Substitutions in a minibinder against a tetratricopeptide repeat protein

The target, Tetratrico peptide repeat group 5 domain-containing protein, or possibly one domain of it: MDEFWESQVEAFWKNCYGKDAVQLRKELEQLLAGMDPKDPRVLFEIASLHDFLGEEERAVAPYQQALDSGLSGQKREEALIQLASTLRNLGQFHQAISLLQLFPSTSELHADAQGFLALALLDAGHSAEAVRTAVTALAPHTRLYARALTAYAQDLSVPGVAQA

The starting binder, a minibinder of 73 residues: SERLDFAAGAFTRESREAFERRLEEIEARGPSDPDRTLLRIARRLLEAAEGGRDPFDFRATFRAAFRILESIP

Modelled complex:
Amino acid sequence: MDEFWESQVEAFWKNCYGKDAVQLRKELEQLLAGMDPKDPRVLFEIASLHDFLGEEERAVAPYQQALDSGLSGQKREEALIQLASTLRNLGQFHQAISLLQLFPSTSELHADAQGFLALALLDAGHSAEAVRTAVTALAPHTRLYARALTAYAQDLSVPGVAQA
Amino acid sequence: SERLDFAAGAFTRESREAFERRLEEIEARGPSDPDRTLLRIARRLLEAAEGGRDPFDFRATFRAAFRILESIP
């Protein structure tokens, strides 16, 4: 039963491109009609549609409610990144930074989170920290100079140590 | 109407067609080198968005492409 519902949600998103907002709202509403409206998976899909339609202000609450209701696994990490990106688009840079700093280095989406963190740090006026974050995350994926890139990124440390 | 539909980054068939027409219009006028670079970036982002399977990744990429294209006079 849950696998069938998840398959239907997956198909909805696979076929969402090019449809207008009225059609998308109606189709998602129909998919969710048999579900508990407080289910974190339901709240996540509601938030995702608002975000997809460019309704960032309306996406924030259902993202947060999904997380507060115990959204788990990879969907939890996706929701954290998506909420942070939405908050950044709304100018809430410090809230976005706080969420993106919660990813342990062992997370599958750690590098993704570091990329969005760097963008939020830059928007918040923390340019050196943004570059440090981005280059440190990039370095393991380079061919020859990972150690040098990591070392130089770490030189971009705290304000007042500018000679580095 | 020749207005680019920027509906906060929302993707529609009409927005895509307007995006393509705008690209072609700017290219036909012989853009400056900086504007050529922006056109190349915008086109690659649109192409990347259409190849994506994740709706968040698609929407973010599409939004970026539109914002870049709209920045060109």
């Amino acid at each position: 039963m849950d696998e069938f519902w998840e398959s239907q949600v997956e198909a909805f998103w696979k076929n969402c491109y090019g449809k207008d907002a009225v059609q998308l709202r109606k189709e998602l509403e129909q998919l969710l009609a048999g579900m508990d409206p407080k289910d974190p998976r339901v709240l996540f899909e509601i938030a995702s549609l608002h975000d997809f339609l460019g309704e960032e202000e309306r996406a924030v609450a259902p993202y947060q409610q999904a997380l507060d209701s115990g959204l788990s696994g990879q969907k939890r990490e996706e929701a954290l990144i998506q909420l942070a990106s939405t908050l950044r688009n709304l100018g809430q840079f410090h809230q976005a930074i706080s969420l993106l700093q919660l990813f342990p280095s062992t997370s599958e989406l750690h590098a993704d989170a570091q990329g969005f963190l760097a963008l939020a740090l830059l928007d918040a006026g923390h340019s050196a920290e943004a570059v440090r974050t981005a280059v440190t995350a990039l370095a393991p994926h380079t061919r020859l100079y990972a150690r040098a890139l990591t070392a130089y990124a770490q030189d971009l440390s705290v304000p007042g140590v500018a000679q580095a | 109407s020749e207005r680019l539909d920027f509906a906060a980054g929302a993707f529609t068939r009409e927005s895509r067609e307007a995006f393509e027409r705008r690209l072609e219009e700017i290219e036909a006028r012989g853009p400056s080198d900086p504007d050529r670079t922006l056109l190349r970036i915008a086109r690659r982002l649109l192409e990347a968005a259409e190849g994506g399977r994740d709706p968040f990744d698609f929407r973010a990429t599409f939004r970026a492409a539109f914002r870049i294209l709209e920045s060109i006079p």

The site on the target combines aromatic residues (Trp13, Tyr17, Phe52, Phe116), acids (Asp51, Glu56, Glu78) and neutral polar residues (Gln82, Ser85, Asn89). Most lie in helices, while Tyr17 belongs to a loop running from Cys16 to Asp20. The starting binder meets this surface mainly through its third helix.

All structures here, and all judgments of whether binding strengthens, weakens or holds steady, come from computation rather than measurement. Each mutant is made from the best design so far, called the reference, and compared with it.

Q: Binder Pro55, in the third helix, rests against target Trp13. What follows from changing proline 55 to tyrosine?

A: The mutant is predicted to bind far more weakly, and the starting design remains the reference. No reliable bound arrangement emerges. Plausibly the compact proline fits a space too small for tyrosine, or its rigid backbone helps shape the start of the helix.

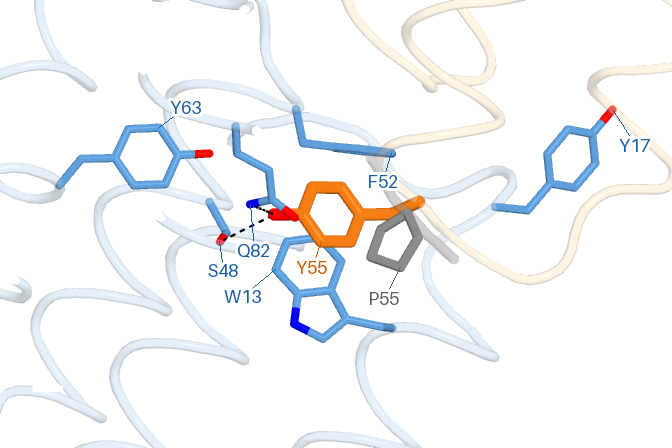
Proline 55 to tyrosine, with the old side chain in gray, the new one in orange and target residues, including Trp13, Tyr17 and Phe52, in blue. Here and below, any dashes link polar atoms that lie close in one sampled model; a bond that most other predictions lack is treated as absent in the text.

Q: Binder Ala10, in a loop, grazes target Leu53, while binder Phe58, in the third helix, lies against target Tyr17 and Phe52. What happens on changing alanine 10 to glycine and phenylalanine 58 to arginine?

A: This mutant is predicted to bind more tightly and becomes the reference. Gly10 lightly touches target Phe52, Leu53 and Gly54, and Arg58 skims target Trp13, Lys14, Cys16 and Tyr17. Firmer contacts appear elsewhere: binder Phe11 and Arg13 form backbone-to-backbone hydrogen bonds with target Phe52 and Lys19, respectively, and binder Glu14 meets target Asp20. The binder's loop may be settling closer, though neither substitution can be credited alone.

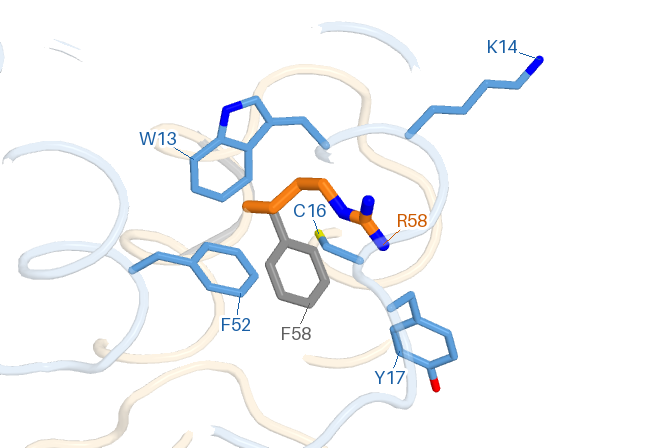
Phenylalanine 58 to arginine, with target Trp13, Lys14, Cys16, Tyr17 and Phe52.

Q: In that binder loop, Ala8 has no lasting target contact, while Phe11 nestles against target Tyr17 and Phe52 besides making its backbone bond. How does the design fare with alanine 8 to lysine and phenylalanine 11 to isoleucine?

A: It is predicted to bind more weakly, so neither substitution is kept. Lys8 finds no steady partner, and Ile11 keeps the same partners as phenylalanine, but binder Arg13 and Glu14 lose their packing against target Gly18 and Asp20. The pair may shift the start of the binder's first helix.

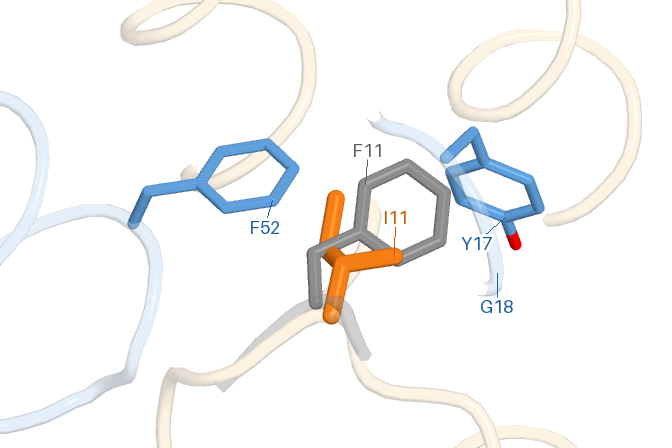
Phenylalanine 11 to isoleucine, with target Tyr17, Gly18 and Phe52.

Q: Binder Phe66, in the third helix, makes no consistent contact with the target. What is the effect of phenylalanine 66 to alanine?

A: Weaker binding is predicted, and Phe66 stays. Alanine also makes no steady contact, yet binder Arg59 loses a salt bridge to target Asp51. The large ring may support the binder's own fold and so position the residues that do reach the target.

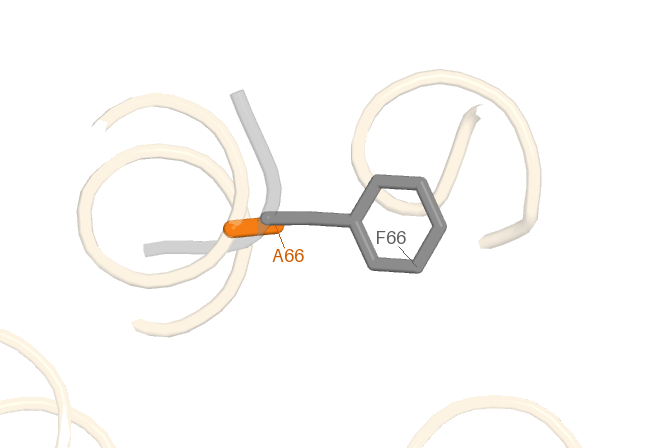
Phenylalanine 66 to alanine, with no target residue near enough to be drawn.

Q: Binder Arg13, in the first helix, lies along target Gly18 and Lys19, hydrogen bonds to the backbone of both and forms a salt bridge with target Asp20. What comes of arginine 13 to threonine?

A: The mutant is predicted to bind more weakly and is set aside. Thr13 retains only a hydrogen bond to the target's Gly18 backbone, while binder Thr12 and Glu14 lose their packing with target Ala21 and Asp20. A short, neutral side chain probably holds this target loop less well.

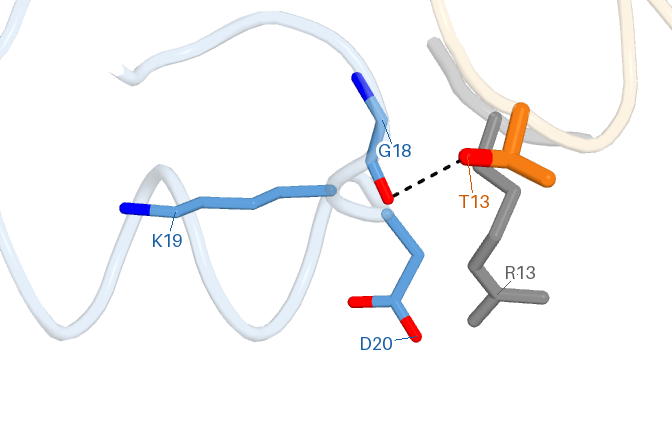
Arginine 13 to threonine, with target Gly18, Lys19 and Asp20.

Q: Starting from those same contacts with target Gly18, Lys19 and Asp20, what about arginine 13 to lysine?

A: Predicted binding is about the same, and the reference keeps arginine. Lys13 preserves the packing and the backbone bond to target Lys19, though not the salt bridge or the bond to Gly18. This suggests that a long, positive side chain matters more than that particular bridge.

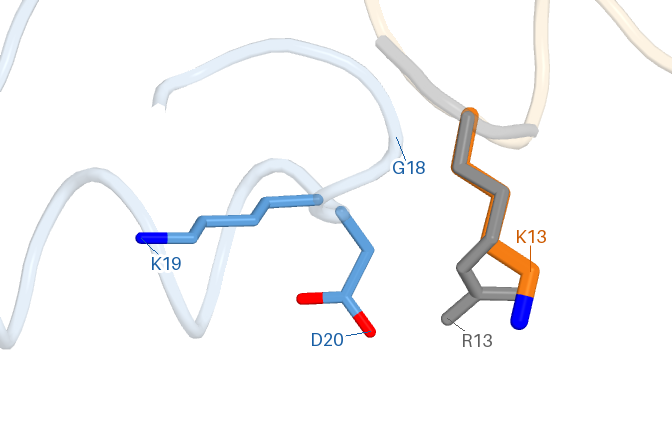
Arginine 13 to lysine, with target Gly18, Lys19 and Asp20.

Q: Binder loop residue Ala8 has no regular partner on the target. What does alanine 8 to glycine do?

A: It leaves predicted binding essentially unchanged and is not carried forward. Gly8 brushes target Gly54 and Glu56, and binder Arg13 loses its hydrogen bond to target Gly18. The alanine methyl group seems to contribute little.

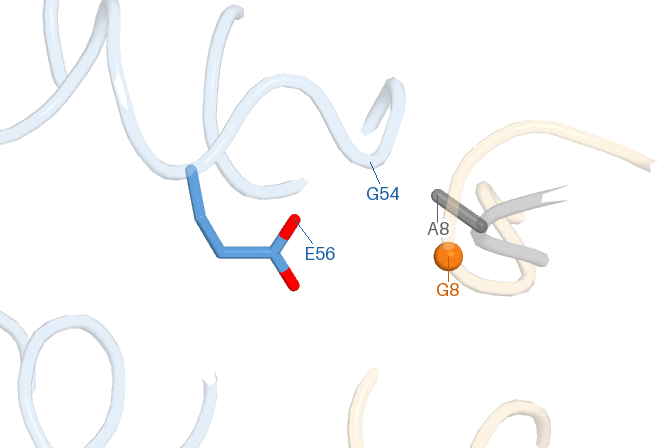
Alanine 8 to glycine, with target Gly54 and Glu56.

Q: Binder Phe11 sits against target Tyr17 and Phe52 and shares a backbone bond with the latter. What happens with phenylalanine 11 to isoleucine alone?

A: The mutant is predicted to bind far more weakly, so Phe11 remains. The binder cannot be placed with confidence. A flat ring probably suits these two aromatic partners better than a branched aliphatic group does. The contacts do not explain why the loss is milder alongside alanine 8 to lysine.

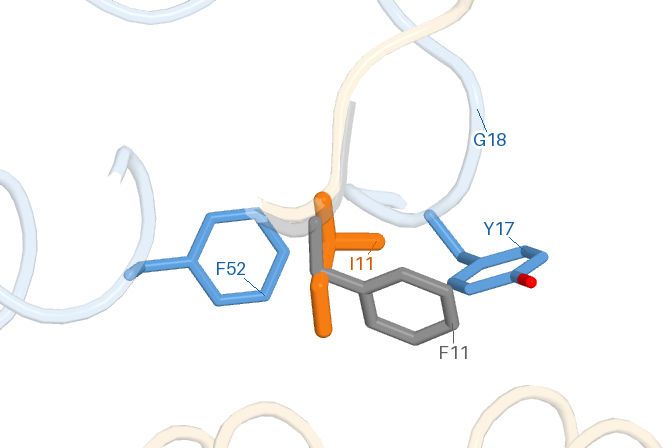
Phenylalanine 11 to isoleucine, beside target Tyr17, Gly18 and Phe52.

Q: Binder Arg16, in the first helix, touches and hydrogen bonds to target Tyr17. Binder Phe56, in the third, lies against target Gln82, Ser85 and Phe116. What results from arginine 16 to isoleucine with phenylalanine 56 to methionine?

A: Predicted binding falls sharply, and both substitutions are dropped. There is no dependable model of the complex to inspect. Losing the bond to target Tyr17 could matter, as could trading a rigid ring for a flexible chain, but this mutant cannot separate the two.

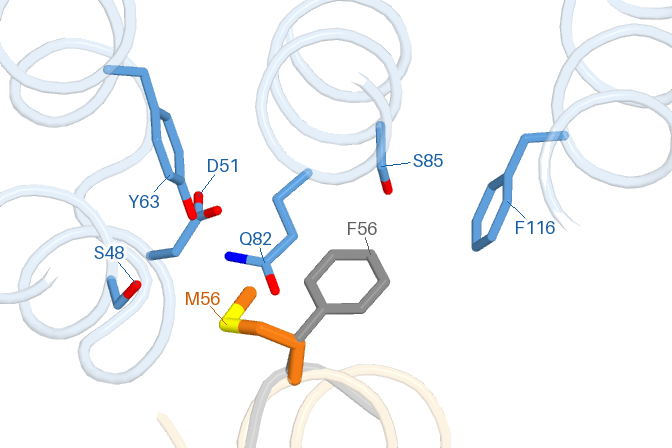
Phenylalanine 56 to methionine, with target residues including Asp51, Gln82, Ser85 and Phe116.

Q: Binder Asp54, in the loop before the third helix, sits near target Glu78, which is also negative. How does aspartate 54 to histidine affect the design?

A: The design is predicted to bind more tightly, making this the new reference. His54 hydrogen bonds to target Glu78, so a repulsion probably gives way to an attraction. That apparently outweighs losses elsewhere: binder Arg13's bond to target Gly18, binder Phe56's packing with target Phe116 and binder Arg59's salt bridge to target Asp51.

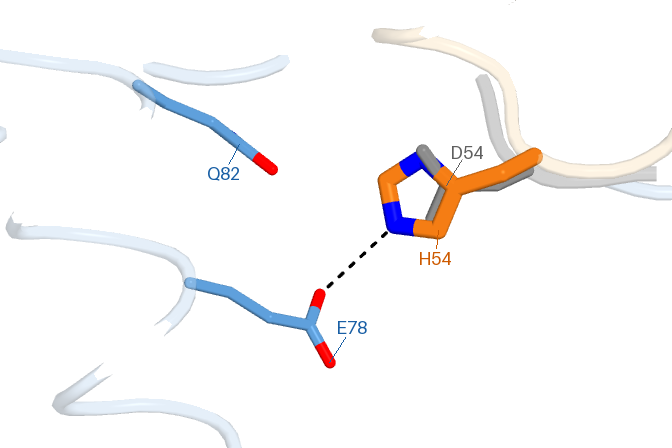
Aspartate 54 to histidine, with target Glu78 and Gln82.

Q: Binder loop residue Gly10 makes glancing contact with target Phe52, Leu53 and Gly54. What follows from glycine 10 to arginine?

A: Far weaker binding is predicted, and glycine is retained. No trustworthy placement of the binder is found. There may be no room for a long side chain so close to the backbone bond between binder Phe11 and target Phe52.

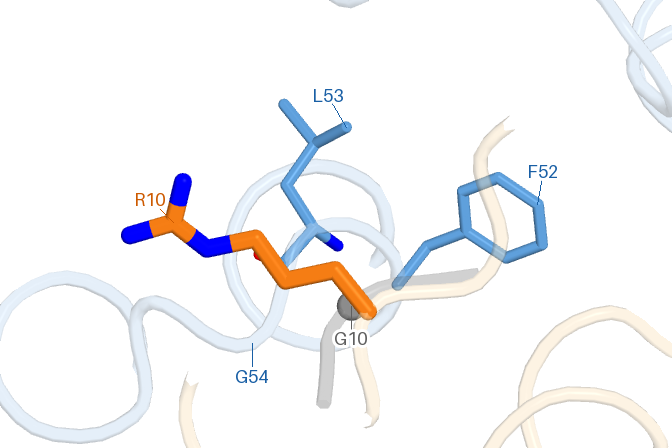
Glycine 10 to arginine, with target Phe52, Leu53 and Gly54.

Q: Binder Gly10 has those same light contacts, and binder Arg58 now leans on target Tyr17 and hydrogen bonds to it. What about glycine 10 to valine with arginine 58 to glutamate?

A: This mutant is predicted to bind far more weakly and is discarded. Its position on the target is too uncertain to give contacts. Crowding by valine would fit the previous result, but glutamate also brings negative charge toward an acid-rich site, so either or both could be responsible.

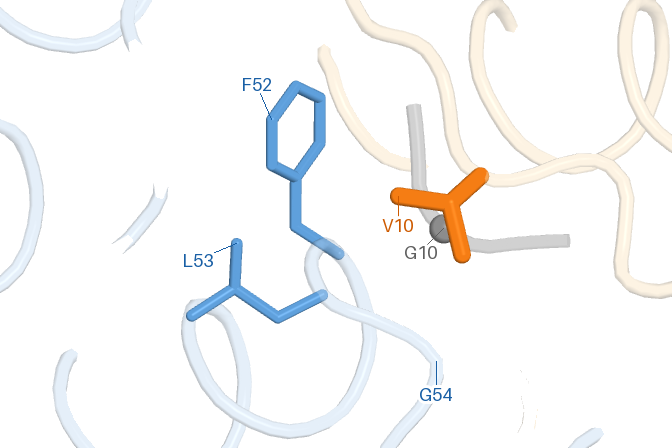
Glycine 10 to valine, with target Phe52, Leu53 and Gly54.

Q: Binder Phe56 now rests on target Asp51, Gln82 and Ser85. What is the effect of phenylalanine 56 to tyrosine?

A: Binding is predicted to hold steady, and the reference is unchanged. Tyr56 keeps the packing and adds a hydrogen bond to target Ser85. The new bond may only repay the cost of taking the hydroxyl group out of water.

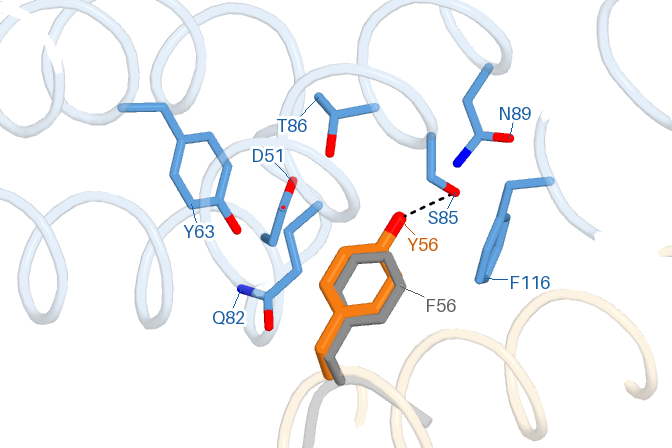
Phenylalanine 56 to tyrosine, with target residues including Asp51, Gln82 and Ser85.

Q: In the His54 reference, binder Arg13 touches target Gly18, shares a backbone bond with target Lys19 and pairs with target Asp20. How does arginine 13 to threonine fare here?

A: It is again predicted to bind more weakly, and arginine stays. Thr13 hydrogen bonds to the target backbone at Gly18 and Lys19 but lacks the packing and the salt bridge. Hydrogen bonds alone seem unable to replace what arginine and lysine share, namely length and charge.

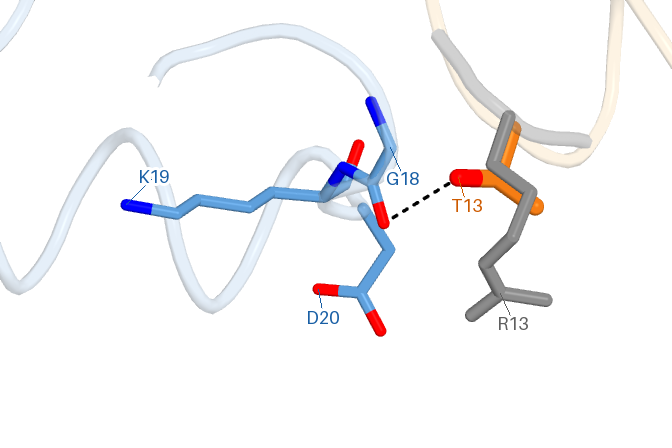
Arginine 13 to threonine, beside target Gly18, Lys19 and Asp20.

Q: Binder Ala7, in a loop, has no persistent contact with the target. What does alanine 7 to leucine do?

A: The mutant is predicted to bind about as tightly as the reference and is not adopted. Leu7 likewise finds no lasting partner, although binder Phe56 regains contact with target Phe116. Extra hydrophobic bulk probably offers little where it meets no target surface.

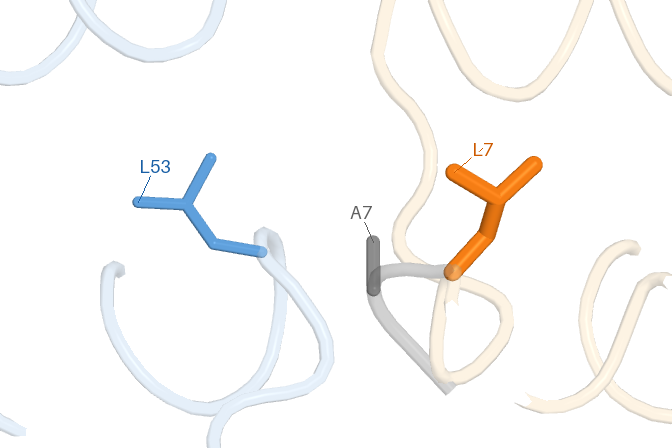
Alanine 7 to leucine, with target Leu53.

Q: Binder Arg16, in the first helix, now only grazes target Tyr17 and Gly18. What comes of arginine 16 to valine?

A: The mutant is predicted to bind more tightly and becomes the reference. Val16 makes only faint contact with target Tyr17, but binder Arg13 gains packing with target Lys19, and binder Glu14 hydrogen bonds to the backbone of target Ala21. The smaller side chain may let the helix settle against the target loop. This casts suspicion on Met56 in the earlier mutant carrying Ile16, though isoleucine is larger than valine and that reference differs.

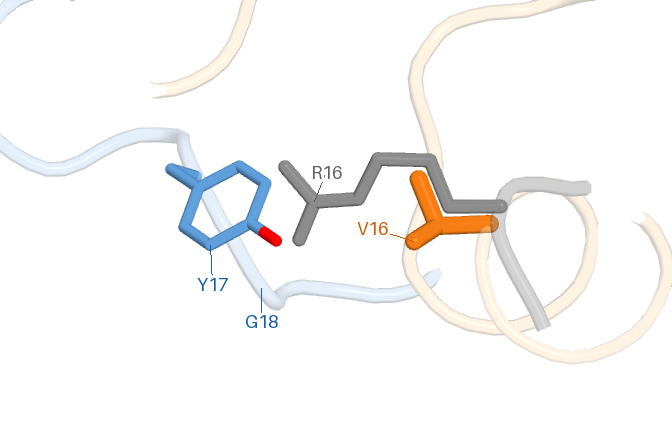
Arginine 16 to valine, with target Tyr17 and Gly18.

The best design overall is this last reference: SERLDFAAGGFTRESVEAFERRLEEIEARGPSDPDRTLLRIARRLLEAAEGGRHPFDRRATFRAAFRILESIP

It carries alanine 10 to glycine, arginine 16 to valine, aspartate 54 to histidine and phenylalanine 58 to arginine. It is predicted to bind far more tightly than the starting binder, and its interface is modelled with confidence.

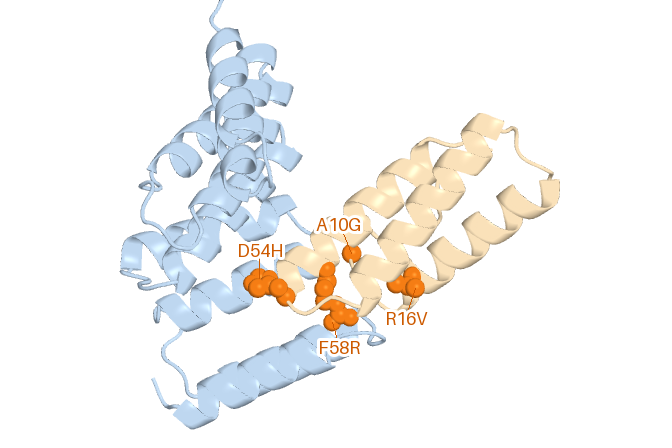
The whole final complex, with the target in pale blue, the binder in pale orange and the side chains that differ from the start as orange spheres.

The predictions favor a binder that holds this target with two regions. In the first, binder Phe11 sets an aromatic ring against target Tyr17 and Phe52 and bonds to the Phe52 backbone, while binder Thr12, Arg13 and Glu14 follow the target from Gly18 to Ala21. Binder position 13 does best with a long, positive side chain, either arginine or lysine. Glycine appears to suit position 10, and valine is preferred to arginine at 16.

In the second region, the predictions favor a hydrogen bond donor such as histidine at binder position 54, facing target Glu78, and proline at 55, against target Trp13 and Phe52. Phenylalanine and tyrosine serve about equally at 56. Binder Arg59 and Arg63 form salt bridges with target Glu56, and binder Glu50 hydrogen bonds to target Tyr17, although no mutant tests these residues.

The predictions argue against bulk at binder positions 10 and 55, isoleucine at 11, threonine at 13 and a negative charge beside target Glu78. They also favor keeping the ring of binder Phe66, which seems to support the interface without being part of it.